Q: The target is kinase-associated protein B from Bacillales: MKKVQAPYKSGIYIGEPMEEKGDKTLIKVLAVSKHPNQGDLHHPKSTDVPLFHERKALAENEKVWVPTALAQEYEGEVPDYKASLREALDRLEEKLKNEQNEYGEKALKNIETLKQDYHL

The starting binder is this nanobody: DVQLVESGGGLVQPGGSLRLSCAASGFTSSIDGESWFRQAPGKEREFIGAILVEDGITYYADSEKGRFTISRDNSKNTLYLQMNSLRPEDTAVYYCAANNPDSALFEPELDYWGQGTLVTVSS

Backbone model:
Amino acid sequence: MKKVQAPYKSGIYIGEPMEEKGDKTLIKVLAVSKHPNQGDLHHPKSTDVPLFHERKALAENEKVWVPTALAQEYEGEVPDYKASLREALDRLEEKLKNEQNEYGEKALKNIETLKQDYHL
Amino acid sequence: DVQLVESGGGLVQPGGSLRLSCAASGFTSSIDGESWFRQAPGKEREFIGAILVEDGITYYADSEKGRFTISRDNSKNTLYLQMNSLRPEDTAVYYCAANNPDSALFEPELDYWGQGTLVTVSS
Repeated sequence: MKKVQAPYKSGIYIGEPMEEKGDKTLIKVLAVSKHPNQGDLHHPKSTDVPLFHERKALAENEKVWVPTALAQEYEGEVPDYKASLREALDRLEEKLKNEQNEYGEKALKNIETLKQDYHL
Repeated sequence: DVQLVESGGGLVQPGGSLRLSCAASGFTSSIDGESWFRQAPGKEREFIGAILVEDGITYYADSEKGRFTISRDNSKNTLYLQMNSLRPEDTAVYYCAANNPDSALFEPELDYWGQGTLVTVSS
């Protein structure tokens, strides 16, 4: 069965296409390629916001609509969901440690909470 | 606010090449992705492709054997569309668009649009 890779709200996921409607494709999430950024999506990389949001990756088997044009065919092996989530979160954590600013510090605290939420 | 300005359009012969630019200014740190669209006379606007600014990952909607290539110079906040092997049916107004992270890279949810640049492919 064909797999796709698509972005969704600053995350990137590998999924199985389930349905097409208009210019959208419903995908079922199989793995996490990139973990979403932390904080307010309308004020990227800012801490001067009313609420600094914790943002979770889409869950395994969660279904979301994405633009069909952004659902690229994925030809690699699909990793285990939990392993992909751990790896994606580790990459985000490493990136944030290099930020060395207030945003990085707040986002790193979110990472610690996310690890607990995900049971990693 | 983000402002987008396209440039590089003009008259080109079939088989020719053209590179379009889209310069972003203003609060450009709010941009998650940028996209190219075009609208031919009498047709609806169609998606060409997009790039995720942070990741550099590109997406292409059409099946034209890779004639078009999207790239971005993040130091100049400038998006490019390289068009090769141009055909008369590529005649259109070309638009760039950009979105915040909470918006899709596809109409109608794009946050910012340029004014467009005309490309005419004719003998």

A: All structures and binding outcomes discussed here are computed, not measured.

Q: Numbering each chain sequentially, should I expect mutating the binder's aspartate 55 to glutamate and proline 108 to glutamate to leave binding intact, or change it?

A: Expect a change for the better. Glu55 keeps the salt bridge to target Lys34 and also reaches Ile12. Pro108 has no steady contact, whereas Glu108 pairs with target Lys24, and binder Phe106 gains packing against target Val66. Either mutation could be responsible; both enter the working design.

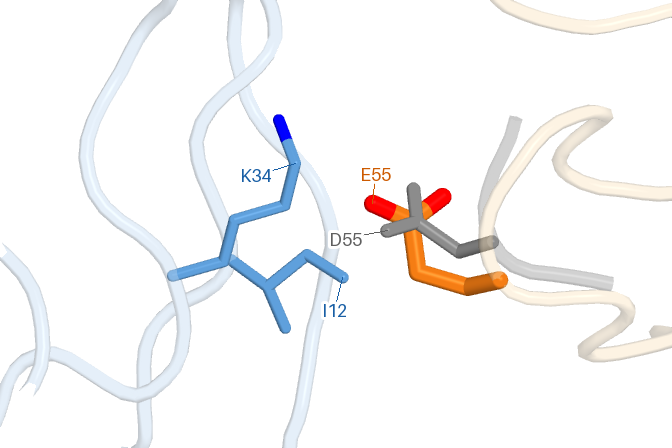
Aspartate 55 to glutamate, with the old side chain gray, the new one orange, and target Ile12 and Lys34 blue. These views use one predicted model apiece and draw its polar contacts as dashes; only those that persist from model to model count as bonds in the text.

Q: If a variant with proline 101 to glutamate and serine 103 to threonine were made, would it lose grip?

A: Yes, its predicted grip loosens greatly, and no reliable binding arrangement emerges. Pro101 makes a backbone-to-backbone hydrogen bond with target Ser10 and rests against Leu41, while Ser103 only grazes target Lys9. That suggests the proline, without isolating it.

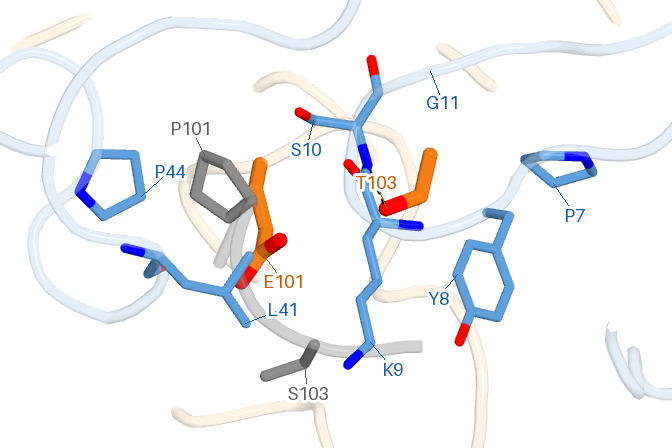
Proline 101 to glutamate and serine 103 to threonine, near target Lys9, Ser10 and Leu41.

Q: So if I introduce isoleucine 57 to threonine and phenylalanine 106 to tyrosine, does binding go down?

A: Yes, predicted binding drops. Position 57 hardly meets the target either way. Phe106 lies against target Lys24, Trp65, Val66 and Pro67, but Tyr106 keeps only Pro67, and binder Pro101 and Glu108 lose their contacts. The added hydroxyl may fit this largely nonpolar patch poorly.

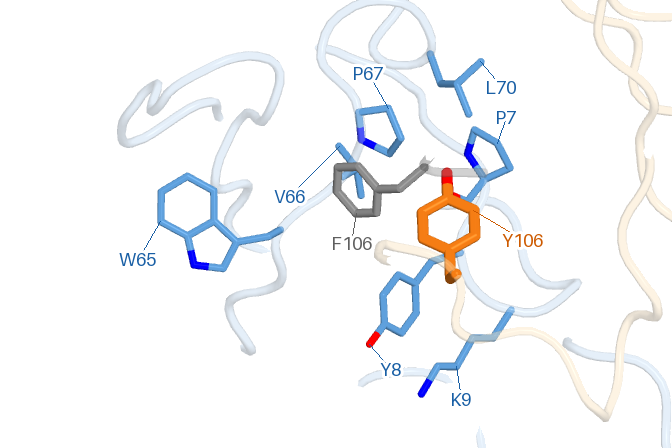
Phenylalanine 106 to tyrosine, beside target Trp65, Val66 and Pro67.

Q: Consider phenylalanine 106 to asparagine alone. Does it raise, lower, or preserve binding?

A: It lowers predicted binding. The small, polar Asn106 finds no lasting contact, the binder shifts, and its Pro101 and Glu108 again lose their partners. New contacts from binder Asp102 to target Tyr8 and Lys9 do not compensate. The ring seems to anchor this loop, CDR3.

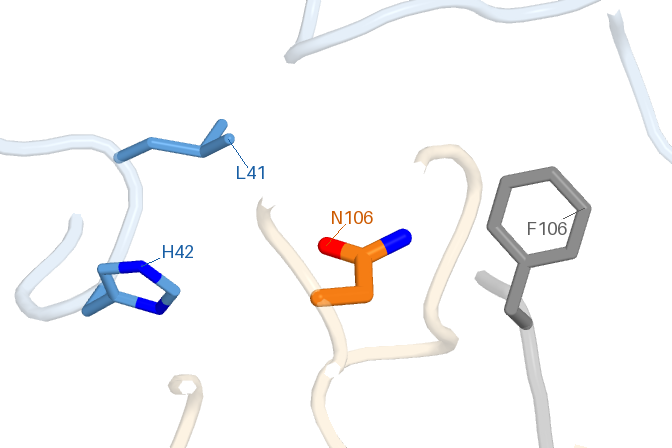
Phenylalanine 106 to asparagine, with target Leu41 and His42.

Q: Would aspartate 102 to tryptophan be considered an affinity-maturing change?

A: No, it erodes modelled affinity. Asp102 forms a salt bridge with target Arg55; Trp102 instead lies across target Pro7, Ser10, Gly11 and Ile12. The binder shifts, gaining contacts with target His42 and Pro44 but losing its bonds to Ser10 and Lys24. Extra packing apparently cannot replace those polar links.

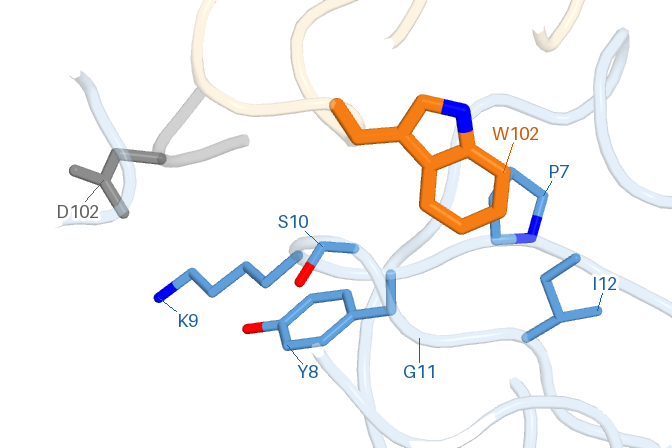
Aspartate 102 to tryptophan, with target Pro7 through Ile12.

Q: Should I expect proline 101 to phenylalanine to leave binding intact, or change it?

A: Expect a change for the worse. Phe101 loses the backbone bond to target Ser10 and only brushes Leu41, although binder Asp102 picks up hydrogen bonds to that serine. Proline's rigidity may hold the loop in a useful shape.

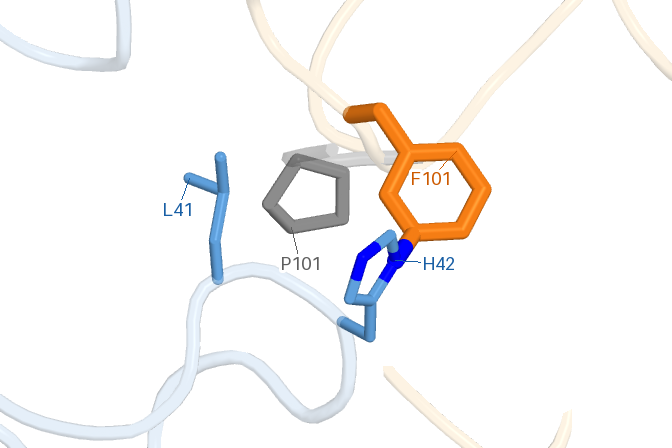
Proline 101 to phenylalanine, near target Leu41 and His42.

Q: Would a variant with glutamate 54 to aspartate and asparagine 100 to valine lose grip?

A: Yes, its computed grip loosens sharply, leaving no dependable pose. Glu54 pairs with target Lys95, and Asn100 skims target Leu41. A shorter acid might miss the lysine, or branched valine might distort CDR3; the effects cannot be separated.

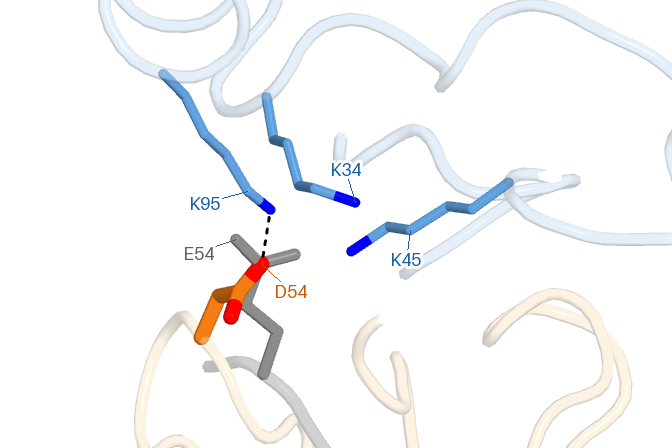
Glutamate 54 to aspartate, with target Lys34, Lys45 and Lys95.

Q: So if I introduce aspartate 32 to phenylalanine, does binding go down?

A: No, predicted binding holds about steady. Asp32 scarcely reaches target Ser10, while Phe32 packs against both that serine and target Pro7. The added contact brings no clear benefit, so the working design keeps Asp32.

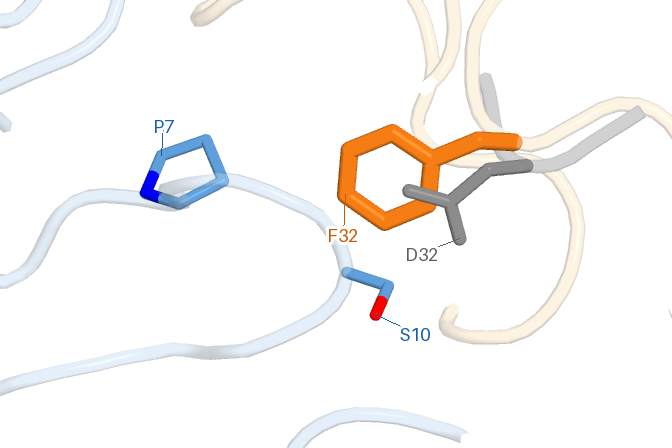
Aspartate 32 to phenylalanine, beside target Pro7 and Ser10.

Q: Consider leucine 105 to phenylalanine. Does it raise, lower, or preserve binding?

A: It raises predicted binding. Leu105 contacts only target Leu70, whereas Phe105 spans target Pro7, Pro67 and Leu70. Aromatic rings often sit well against prolines, and this one probably fills the hydrophobic patch more fully. It joins the working design.

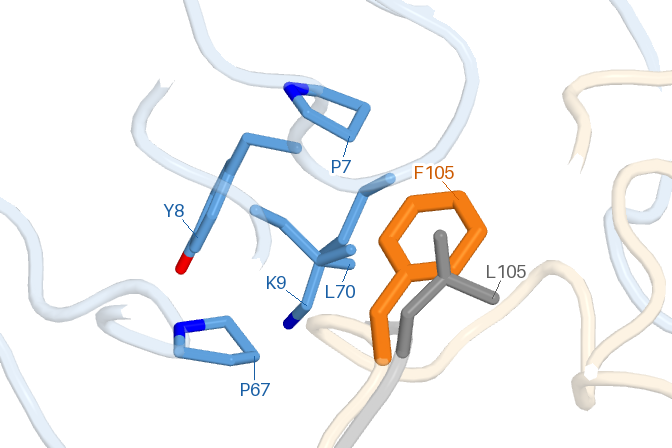
Leucine 105 to phenylalanine, with target Pro7, Pro67 and Leu70.

Q: Would tyrosine 59 to aspartate with serine 103 to glutamine count as affinity maturation?

A: No, expected affinity erodes severely, and the binder cannot be placed with confidence. Tyr59 covers target Pro7, Leu70 and Gln72, while Ser103 makes only glancing contact with target Lys9. Putting a short, charged group on that mostly nonpolar surface is a plausible cause, though Gln103 may contribute.

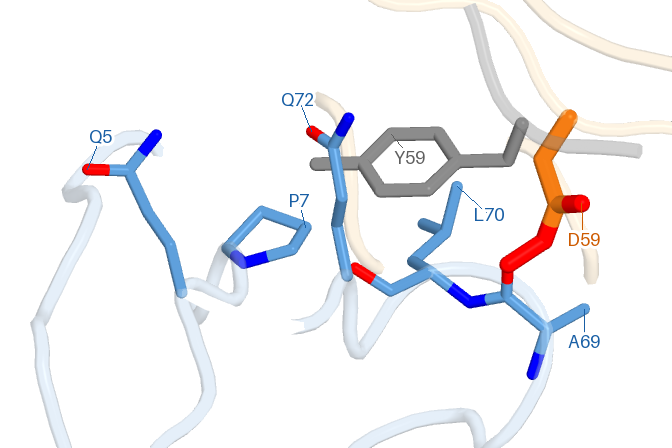
Tyrosine 59 to aspartate, near target Pro7, Leu70 and Gln72.

Q: Should I expect aspartate 102 to tyrosine to leave binding intact, or change it?

A: Expect a large change for the worse. Tyr102 still leans on target His42 but loses aspartate's hydrogen bond to it and the salt bridge to target Arg55. As with tryptophan, this suggests the position needs its negative charge.

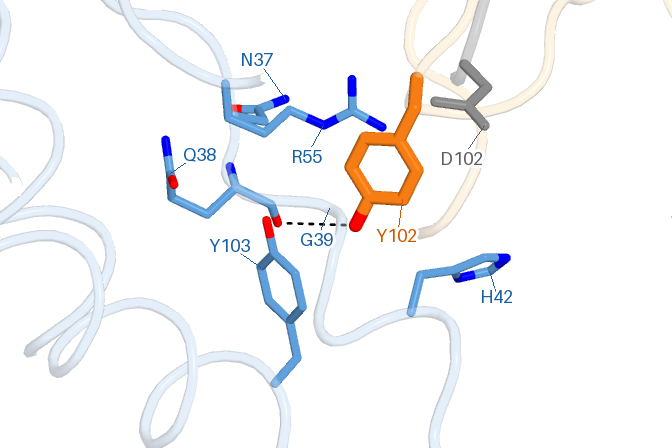
Aspartate 102 to tyrosine, with target His42 and Arg55.

Q: If the variant had isoleucine 57 to arginine and serine 103 to threonine, would it lose grip?

A: Yes, its modelled grip loosens. Ile57 lightly touches target Gln5, Ile12 and Gln72, and Arg57 just the first two. Either residue at 103 grazes target Lys9. These marginal contacts do not explain the decline.

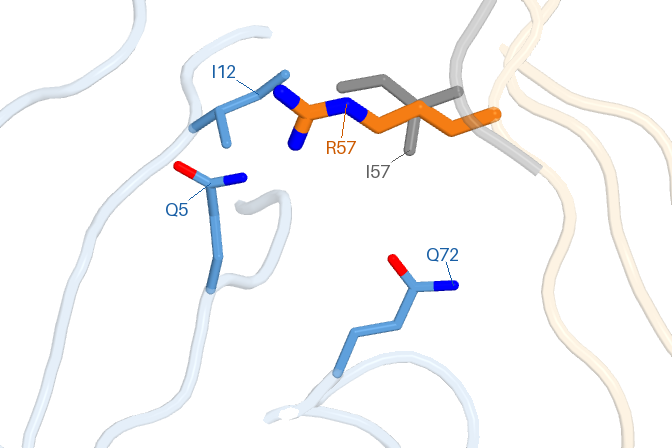
Isoleucine 57 to arginine, near target Gln5, Ile12 and Gln72.

Q: So if I introduce threonine 58 to tyrosine and phenylalanine 106 to isoleucine, does binding go down?

A: Yes, predicted binding drops steeply, with no trustworthy complex to inspect. Thr58 makes a backbone hydrogen bond to target Gln72, and Phe106 covers the patch around target Trp65. Losing the ring would fit the earlier results at 106, but Tyr58 could also be disruptive.

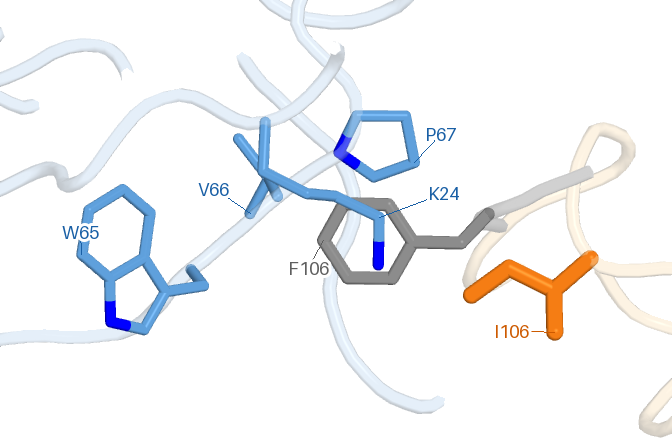
Phenylalanine 106 to isoleucine, with target Lys24, Trp65, Val66 and Pro67.

Q: Consider aspartate 32 to asparagine. Does it raise, lower, or preserve binding?

A: It raises computed binding. Where Asp32 merely brushes target Ser10, Asn32 hydrogen-bonds to the backbone of target Lys9. Phenylalanine also removes the charge without helping, so the amide's ability to donate a hydrogen bond is the likelier reason. The working design takes Asn32.

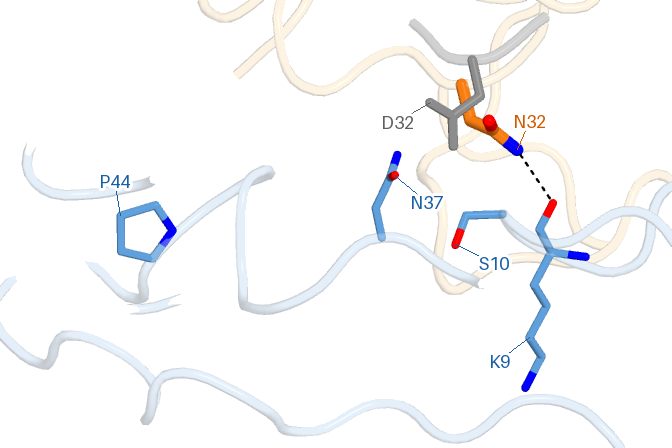
Aspartate 32 to asparagine, beside target Lys9 and Ser10.

Q: Would tyrosine 59 to phenylalanine be an affinity-maturing change?

A: No, it erodes predicted affinity. The ring still covers target Pro7, Leu70 and Gln72, but binder Thr58 loses its backbone hydrogen bond to that glutamine. The hydroxyl may help position this stretch of the binder.

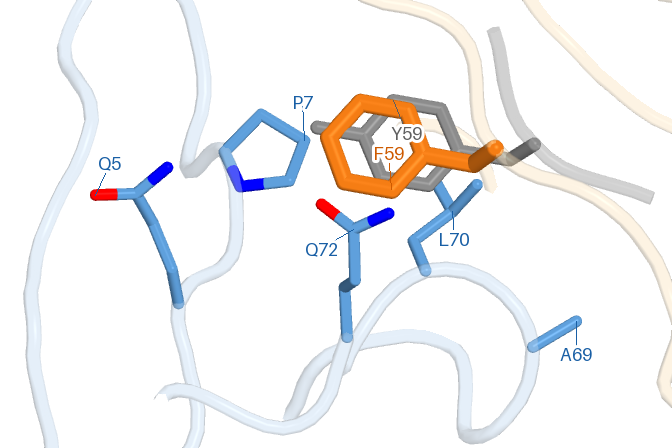
Tyrosine 59 to phenylalanine, with target Pro7, Leu70 and Gln72.

Q: Should I expect leucine 52 to methionine plus phenylalanine 105 to tyrosine to leave binding intact, or change it?

A: Expect it to worsen. Met52 retains leucine's packing against target Pro7 and Ile12, and Tyr105 still meets target Pro7, Pro67 and Leu70. The contacts offer no explanation, and neither mutation can be singled out.

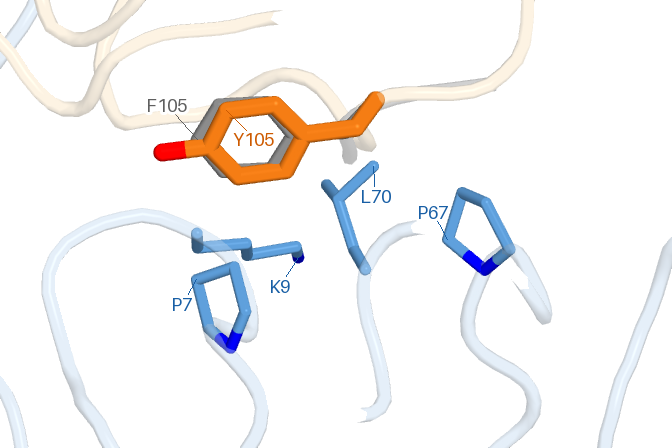
Phenylalanine 105 to tyrosine, near target Pro7, Pro67 and Leu70.

Q: If the glutamate 55 to tryptophan variant were made, would it lose grip?

A: Yes, its predicted grip loosens greatly. Trp55 keeps the packing against target Ile12 and Lys34 but cannot form the salt bridge, and binder Phe47 loses contact with target Leu70. Aspartate and glutamate both pair with that lysine, so charge probably matters more here than bulk.

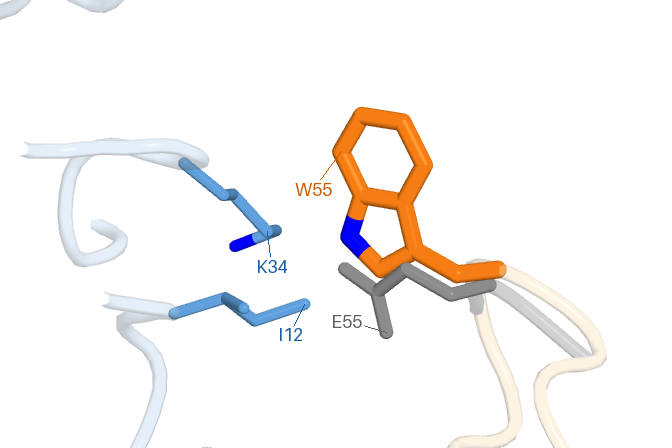
Glutamate 55 to tryptophan, beside target Ile12 and Lys34.

Q: So if I introduce proline 101 to threonine, does binding go down?

A: Yes, modelled binding drops sharply. Thr101 meets target His42 but gives up the backbone bond to Ser10. The binder also loses Asn32's hydrogen bond and some packing by Phe47 and Leu52, while its Glu54 and Asp102 gain links to target Lys45 and Ser10, respectively. Again, proline appears to set the loop's shape.

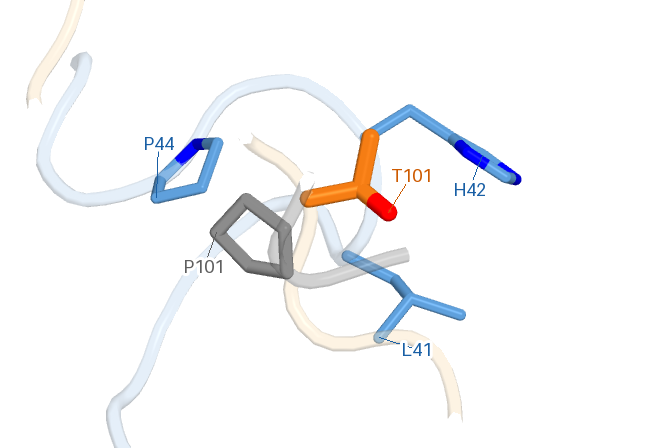
Proline 101 to threonine, with target Leu41, His42 and Pro44.

Q: Which design comes out best overall?

A: The one combining aspartate 32 to asparagine, aspartate 55 to glutamate, leucine 105 to phenylalanine and proline 108 to glutamate. Its predicted binding is far better than the starting binder's, with moderate confidence in the modelled interface.

Its sequence is: DVQLVESGGGLVQPGGSLRLSCAASGFTSSINGESWFRQAPGKEREFIGAILVEEGITYYADSEKGRFTISRDNSKNTLYLQMNSLRPEDTAVYYCAANNPDSAFFEEELDYWGQGTLVTVSS

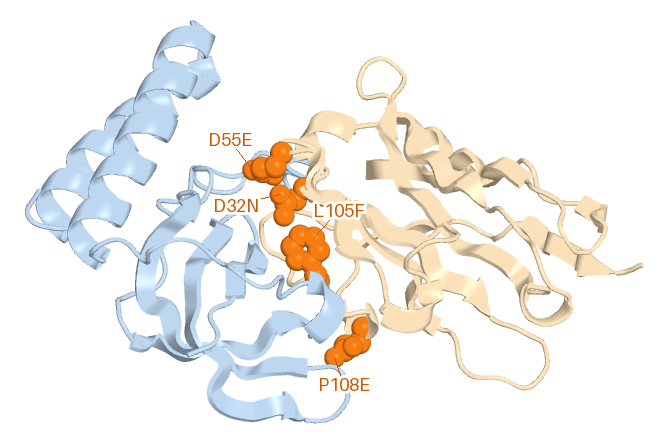
The whole final complex, with the target pale blue, the binder pale orange, and side chains that differ from the start as orange spheres.

Q: What does this target want from a binder?

A: The predictions favor aromatic packing supported by acidic side chains. Binder Phe105 and Tyr59 cover the surface around target Pro7 and Leu70, with the binder's Leu52 and Phe47 adding nonpolar contact, while binder Phe106 lies along target Trp65 to Pro67. Binder Glu54, Glu55, Asp102 and Glu108 pair with target Lys95, Lys34, Arg55 and Lys24, respectively. An amide at binder position 32 and proline at 101 supply hydrogen bonds to the target backbone at Lys9 and Ser10.

They disfavor trading the acids at 55 or 102 for aromatics, replacing Pro101 or Phe106, and removing Tyr59's hydroxyl. A bigger side chain is no predicted gain in itself: it helps at 105, where it extends existing packing, but not where it displaces a salt bridge or backbone hydrogen bond.